# A minibinder for the strand edge of a PqqD family chaperone

A tyrosine on an exposed β-strand was the landmark of this site, offering a binder both a backbone to pair with and an aromatic ring to cover. The target was a lasso peptide biosynthesis PqqD family chaperone from Micromonosporaceae, or possibly one domain of it. All structures and outcomes described here were predictions, with no binding measurements behind them.

Target sequence: MTLRLHDDIVLNETEYGAVLLNQRRGTYWQLNPTGTAIIKAMLENDDVEATAKVLAERFDVDFERACQDVRSLVAEMQAAGAFR

Starting binder, 93 residues: RYYKFRFTFPVDLTPKQIIKFIIKVLKYNFDDPPSEEDYEEELEELRSTPIYQKYTVKDGKLTIEISGVESEKLAEFLKAGIKYIYEKVKKEQ

Predicted starting complex, target first:
Amino acid sequence: MTLRLHDDIVLNETEYGAVLLNQRRGTYWQLNPTGTAIIKAMLENDDVEATAKVLAERFDVDFERACQDVRSLVAEMQAAGAFR
Amino acid sequence: RYYKFRFTFPVDLTPKQIIKFIIKVLKYNFDDPPSEEDYEEELEELRSTPIYQKYTVKDGKLTIEISGVESEKLAEFLKAGIKYIYEKVKKEQ
């Protein structure tokens, strides 16, 4: 199962993170750099452990903490309606 | 682990202005932070924790929900920054 953004959502990457816009509802989300890295990687491969390895190296965070952060962010955004 | 909070502003902004407001908040938090000495703990959490903000415009009000924040100190830092940028955008009208 590949993680996919809701059809109405457009992701715009910025220098400081990303902004997601729901074009139908006019809802906006922003992610900081760490959150952006998680979501981009999960959209590409839907692989928690691979994503956590990238986070641990890039942001100098513990791998187990990174796994928890990946799962938590995806779950929170799914609950907020970001994914189909 | 997640500290979630929200606050609401009366808003008379176009969708384009709302996007500019959101981008300014992002830039303020990460490009022009306050003194690291005064906010060392907040800045460390901000750099190492995935943080997510949801902006909703309904009934002439802008509601901002912030998730992923672990400490009340970072929550207050983000709230102050958001209020500051909102007032700047309002003055530019």

The binder's second strand paired with the target's at Y28 and Q30. Its first helix lay across target Y28, Q30 and Y16, while its second helix and the following loop met target N32 and T34. Each round mutated the best binder so far, called the baseline, which was replaced only when bettered.

## The first helix over Y28 and Q30

Round 1 combined I22F and L26K. Binder I22 had rested on target Y28 and Q30, and binder L26 on Y16 and Q30. Set against the baseline, the double mutant was predicted to bind worse. No reliable complex emerged, so neither the added bulk nor the added charge could be singled out.

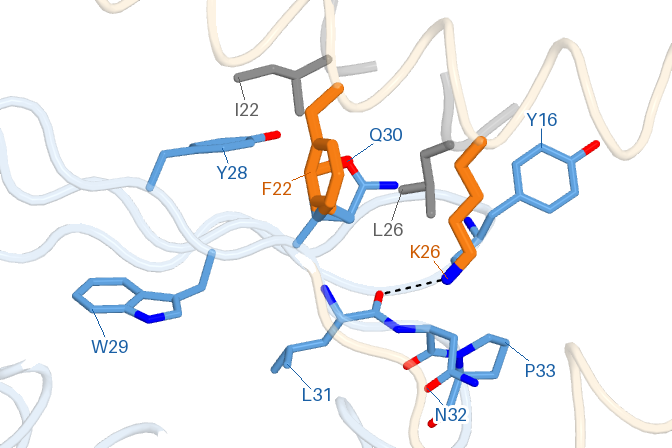
I22F and L26K near Y16, Y28 and Q30, with old side chains in gray, new ones in orange and target residues in blue. Only one of the repeated predictions is pictured each time, with dashes for its possible hydrogen bonds; the text counts only contacts that most of the models share.

Round 2 tested I22R alone, at the same contact with target Y28 and Q30. It was likely a setback. The binder again lacked a dependable pose, perhaps because a long, charged side chain was a poor substitute for a compact hydrophobic one over the tyrosine ring.

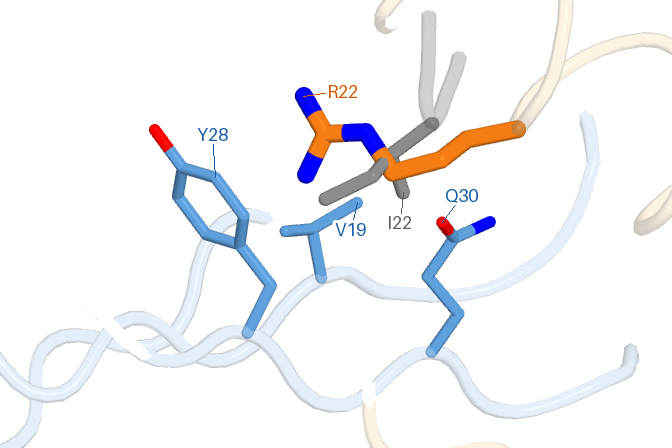
I22R beside target V19, Y28 and Q30.

Round 3 paired I22L with K27L, replacing that isoleucine and a lysine that had leaned on target Y16. Given these mutations, the binder was expected to hold the target less well. Its placement was uncertain. Leucine is as hydrophobic as isoleucine, so shape may have mattered, although losing the lysine could equally have been responsible.

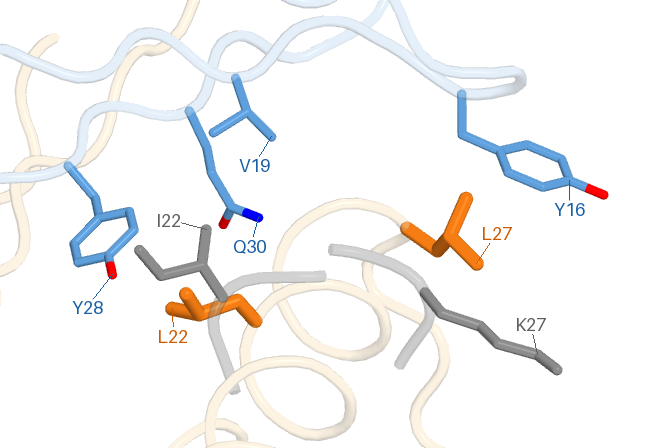
I22L and K27L with target Y16, V19, Y28 and Q30.

In round 4, I19V shortened another binder residue touching target Y28. With valine in place, the binder appeared to match the baseline in the prediction, and the mutation was not kept. Valine still reached Y28, suggesting that the missing methyl group had contributed little.

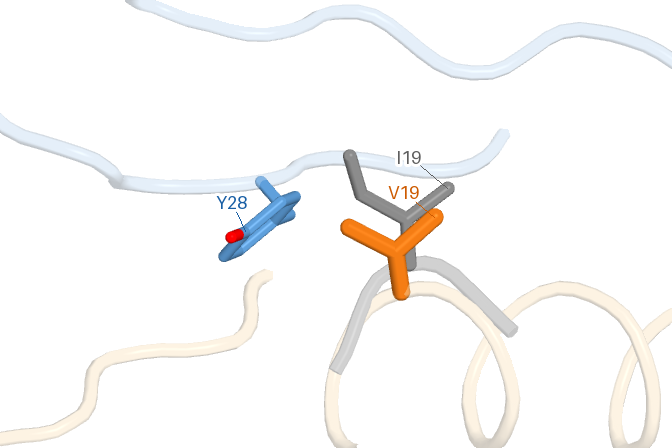
I19V next to target Y28.

Round 5 introduced R1W and I22W. Binder R1 had no lasting contact with the target, whereas I22 sat on Y28 and Q30. On this prediction, the pair would weaken binding. No trustworthy pose was found. Crowding at position 22 was plausible, but R1W was not tested separately.

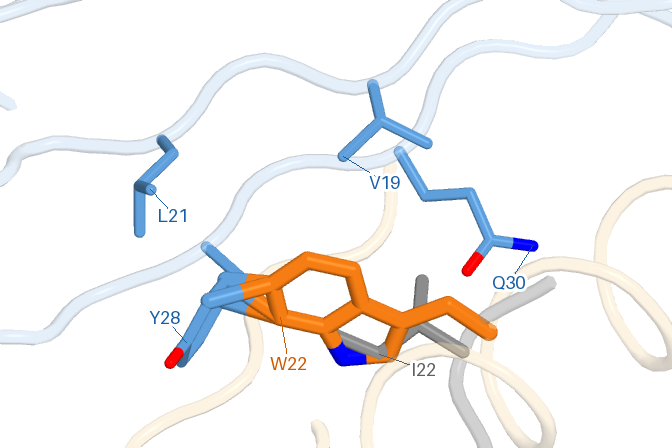
I22W among target V19, L21, Y28 and Q30.

## The connecting loop and the paired strand

Round 6 made T49R in the binder's loop, where threonine had formed a backbone hydrogen bond to target N32. Predicted binding came out better, and this became the baseline. Arginine preserved that bond, lay against target R65 and D69, and formed a salt bridge with D69. Reaching this acid probably outweighed the nearby positive charge of R65.

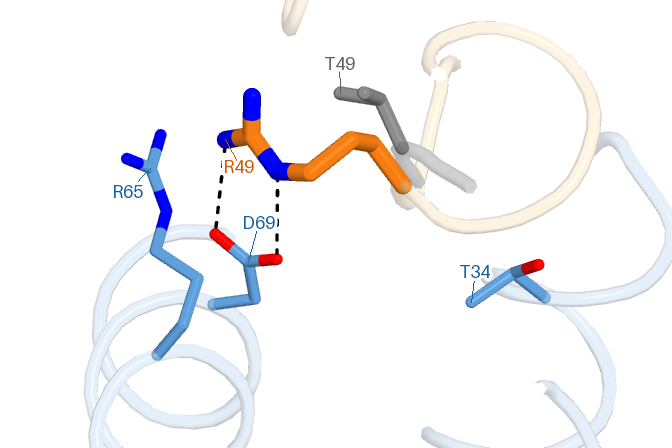
T49R with target T34, R65 and D69.

In round 7, Y55F removed the hydroxyl from a binder tyrosine that paired with target Y28 through its backbone and also packed against it. This was likely a step backward. Phenylalanine kept both interactions and touched Q30, but the first helix lost contacts with target Q30, G17 and Y16. The hydroxyl may have helped seat the helix, though the local contacts did not establish this.

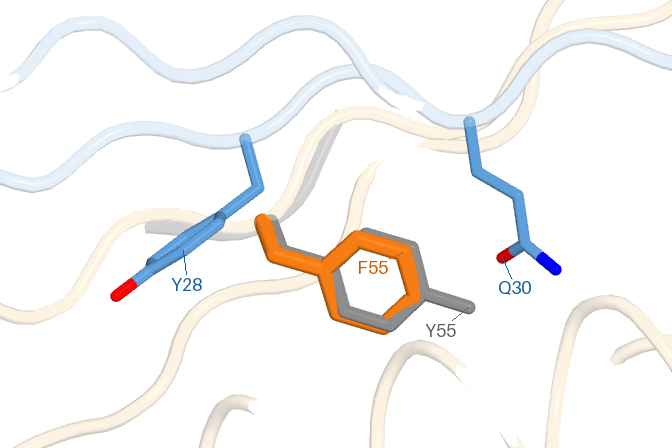
Y55F beside target Y28 and Q30.

Round 8 tested I51G. The binder's isoleucine had packed on target N32 while its backbone hydrogen-bonded to that residue. Given glycine, the binder was predicted to bind worse than the baseline. The hydrogen bonds survived and new polar contacts appeared nearby, but the packing on N32 vanished, as did helix contacts with target Y28 and V19. A more flexible loop may have positioned the binder less firmly.

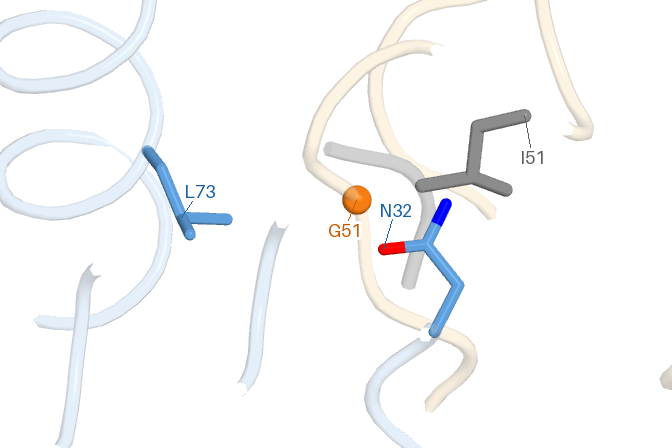
I51G near target N32 and L73.

## The first helix from V19 to Y16

Round 9 made I19L at the binder's contact with target Y28. With leucine in place, the modelled binder appeared to outbind the baseline, and the mutation was carried forward. The side chain now lay on target N12 and V19, and the backbone of binder P15 hydrogen-bonded to Y28. Leucine branches farther from the backbone than isoleucine or valine, which may have let it reach this neighboring patch.

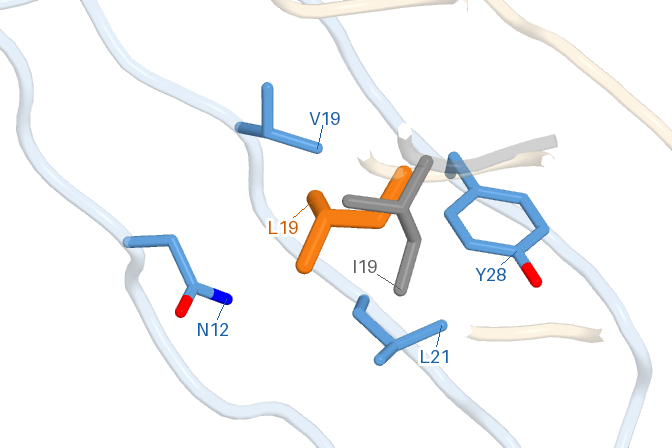
I19L among target N12, V19, L21 and Y28.

Round 10 examined L26K alone. The binder's leucine had nestled among target Y16, G17, A18 and Q30. On this prediction, lysine would make binding far weaker. Of those partners it retained only Q30, and the helix also lost contacts with target Y28 and V19. Burying a charge in this sheltered position was the likely cost.

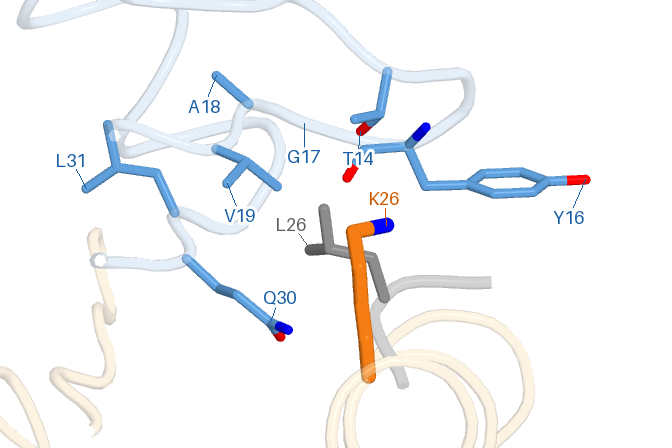
L26K with target Y16, G17, A18 and Q30.

In round 11, F30Y added a hydroxyl to the binder ring resting on target Y16. The computed comparison rated the designs about equal, so phenylalanine stayed. Tyrosine made the same contact, and its hydroxyl apparently found no useful partner.

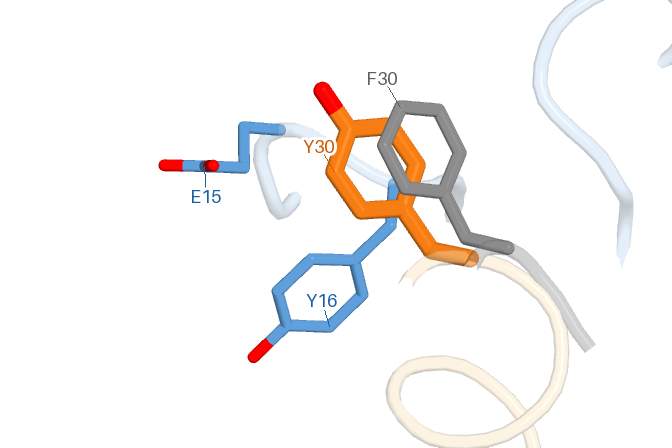
F30Y beside target E15 and Y16.

## The second strand and its approach

Round 12 introduced K54Y, where the binder's lysine had lain against target W29. This was likely a major setback. Tyrosine touched target T27, W29 and A80 and hydrogen-bonded to the A80 backbone, yet the first helix lost contacts with Y28, V19 and T14. Accommodating the ring may have shifted the binder, trading a local gain for wider losses.

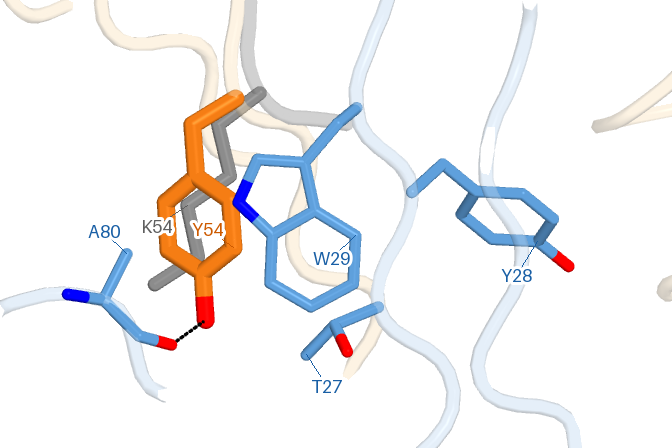
K54Y among target T27, Y28, W29 and A80.

Round 13 made S48W at the end of the binder's second helix, where serine had only grazed target T34, F59 and V61. Given tryptophan, the binder was expected to bind much worse. The new residue packed on target V61 and R65 and made a backbone hydrogen bond to T34, but binder Y55 lost hold of Q30, and binder L26 of A18. The large ring may have acted as a wedge.

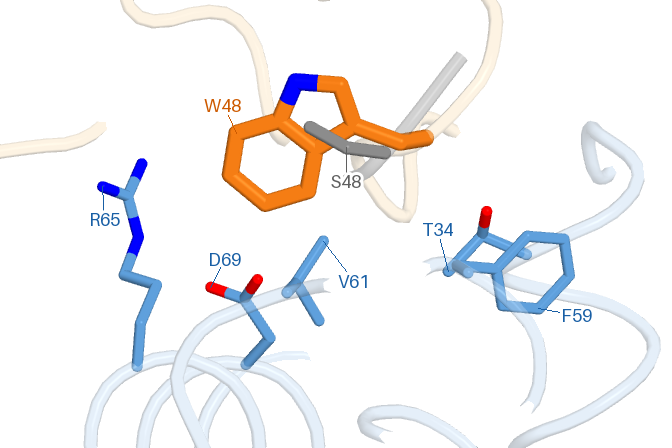
S48W near target T34, F59, V61 and R65.

Round 14 combined Y55M and V57W. Binder Y55 had paired with target Y28, packed on Y28 and Q30, and hydrogen-bonded to Q30, while V57 had paired with target G26. With both in place, the modelled binder appeared to fall far short of the baseline. Methionine kept only the backbone pairing, and tryptophan made no persistent contact. This end of the strand seemed to have loosened, through either mutation or both.

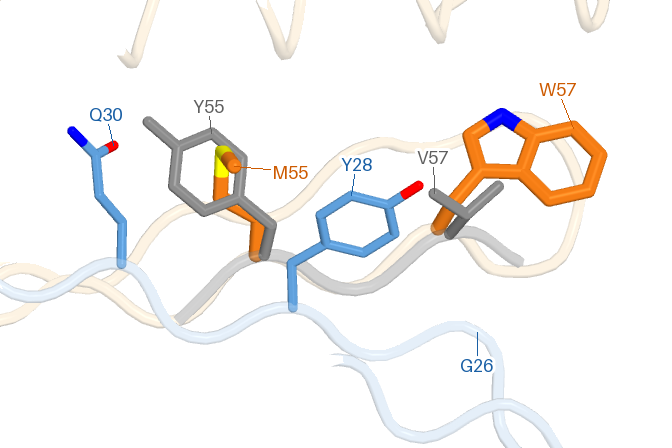
Y55M and V57W along target G26, Y28 and Q30.

Round 15 tested Y52V. The binder's tyrosine had hydrogen-bonded to target W29 and packed among W29, L31, L73 and M77. On this prediction, valine would make binding stronger, and it entered the baseline. Only the contact with L31 remained, so the contacts did not explain the gain. Valine's preference for β-strands, or relief of crowding, may have contributed.

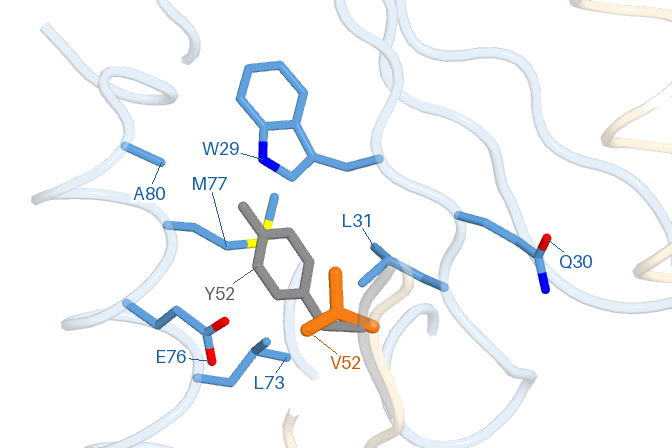
Y52V facing target W29, L31, L73 and M77.

Round 16 joined P50H with Y55V. Binder P50 had sat against target T34, I38 and D69, and Y55 had engaged Y28 and Q30. Compared with the baseline, predicted binding was far worse. No credible pose remained. Losing the rigid proline, the aromatic ring or both could have accounted for this.

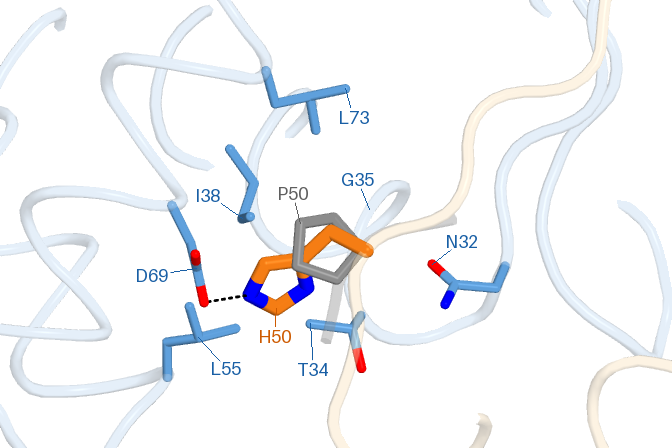
P50H near target T34, G35, I38 and D69.

In round 17, Q53L replaced a binder glutamine that met target Q30 through backbone pairing, packing and a further hydrogen bond. The mutation was likely a large loss. Only the backbone pairing persisted at this position, suggesting that Q30 was better served by a polar amide than by a hydrocarbon of similar size.

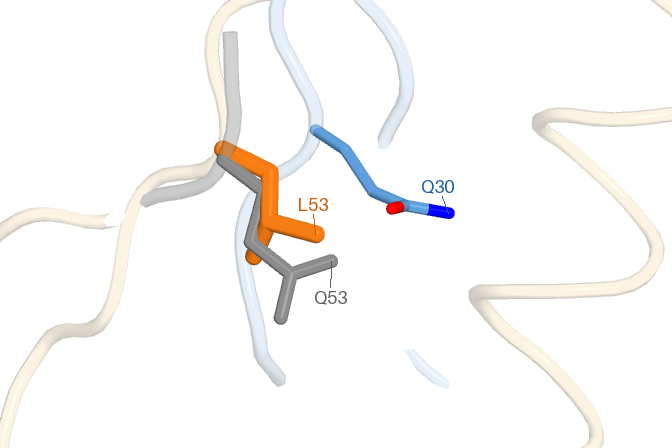
Q53L opposite target Q30.

## The two helices at the margins of the site

Round 18 combined L26Q and S48N. Binder L26 had packed among target Y16, G17, A18 and Q30, while S48 had scarcely reached T34, F59 and V61. Given both, the binder was predicted to bind better, and this became the baseline. Glutamine stayed against Y16 and Q30 and hydrogen-bonded to target T14 and the L31 backbone. Asparagine touched target F59 and D60, with hydrogen bonds to T34 through its own backbone and to the backbone of D60. Neutral amides could plausibly satisfy these polar groups without lysine's charge or tryptophan's bulk, but neither mutation could be credited alone.

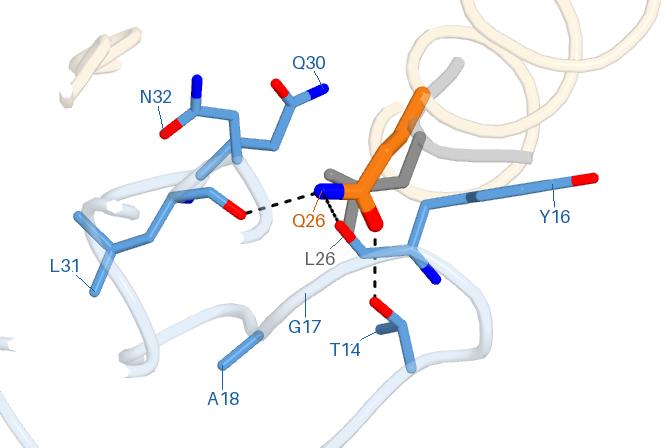
L26Q with target T14, Y16, Q30 and L31.

Round 19 made L46F, where the binder's leucine had contributed a backbone hydrogen bond to target N32. With phenylalanine in place, the modelled binder appeared to underperform the baseline. That bond remained, but binder K27 lost its salt bridge to target E15, and binder D31 its hydrogen bond to Y16. The effect seemed indirect, perhaps arising from repacking within the binder.

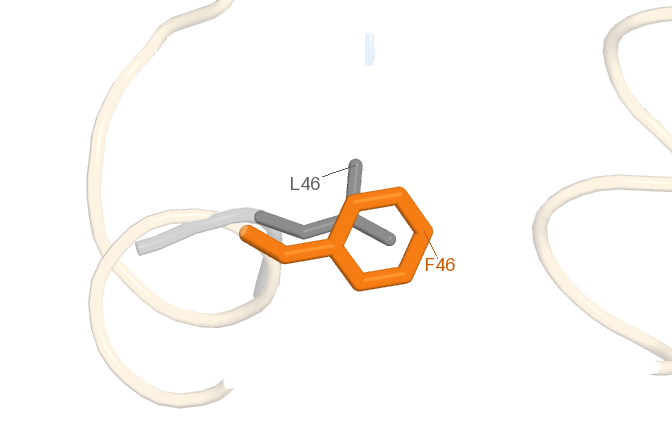
L46F, with no target residue close enough to be drawn.

## What the target favored

The best design was that of round 18, carrying I19L, L26Q, S48N, T49R and Y52V. It had a confidently modelled interface and was predicted to bind far better than the starting binder.

Final binder: RYYKFRFTFPVDLTPKQILKFIIKVQKYNFDDPPSEEDYEEELEELRNRPIVQKYTVKDGKLTIEISGVESEKLAEFLKAGIKYIYEKVKKEQ

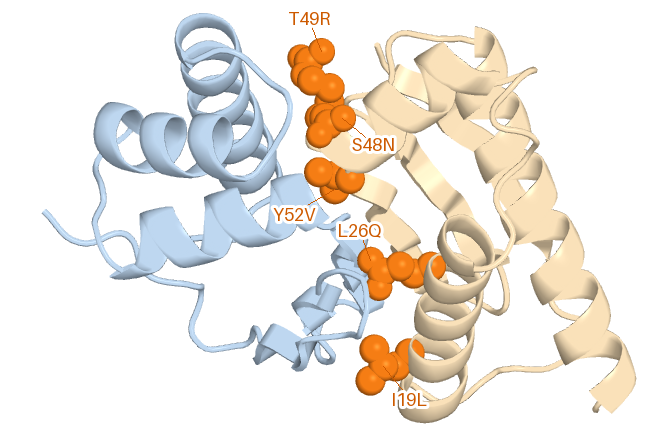
The final complex, with the target in pale blue, the binder in pale orange and side chains that differ from the start as orange spheres.

The predictions favored a binder whose backbone paired with target G26, Y28, Q30 and N32. Along that stretch they preferred isoleucine at binder position 51, a small valine at 52, glutamine at 53 opposite Q30, lysine over tyrosine at 54, and tyrosine at 55 against Y28. Arginine at 49 supplied a charged partner for target D69.

On the first helix, they favored leucine at 19 against target V19 and isoleucine at 22 over Y28 and Q30, although only arginine was tested alone as its replacement. Either phenylalanine or tyrosine served at 30 against Y16. Neutral amides at 26 and, on the second helix, at 48 were favored as a pair.

The changes to avoid, on these predictions, were positive charge at binder positions 22 and 26, glycine at 51, leucine at 53, loss of the hydroxyl at 55, and aromatic bulk at 46, 48 or 54. Extra local contacts offered no predicted benefit when they came at the expense of the first helix's fit on the target.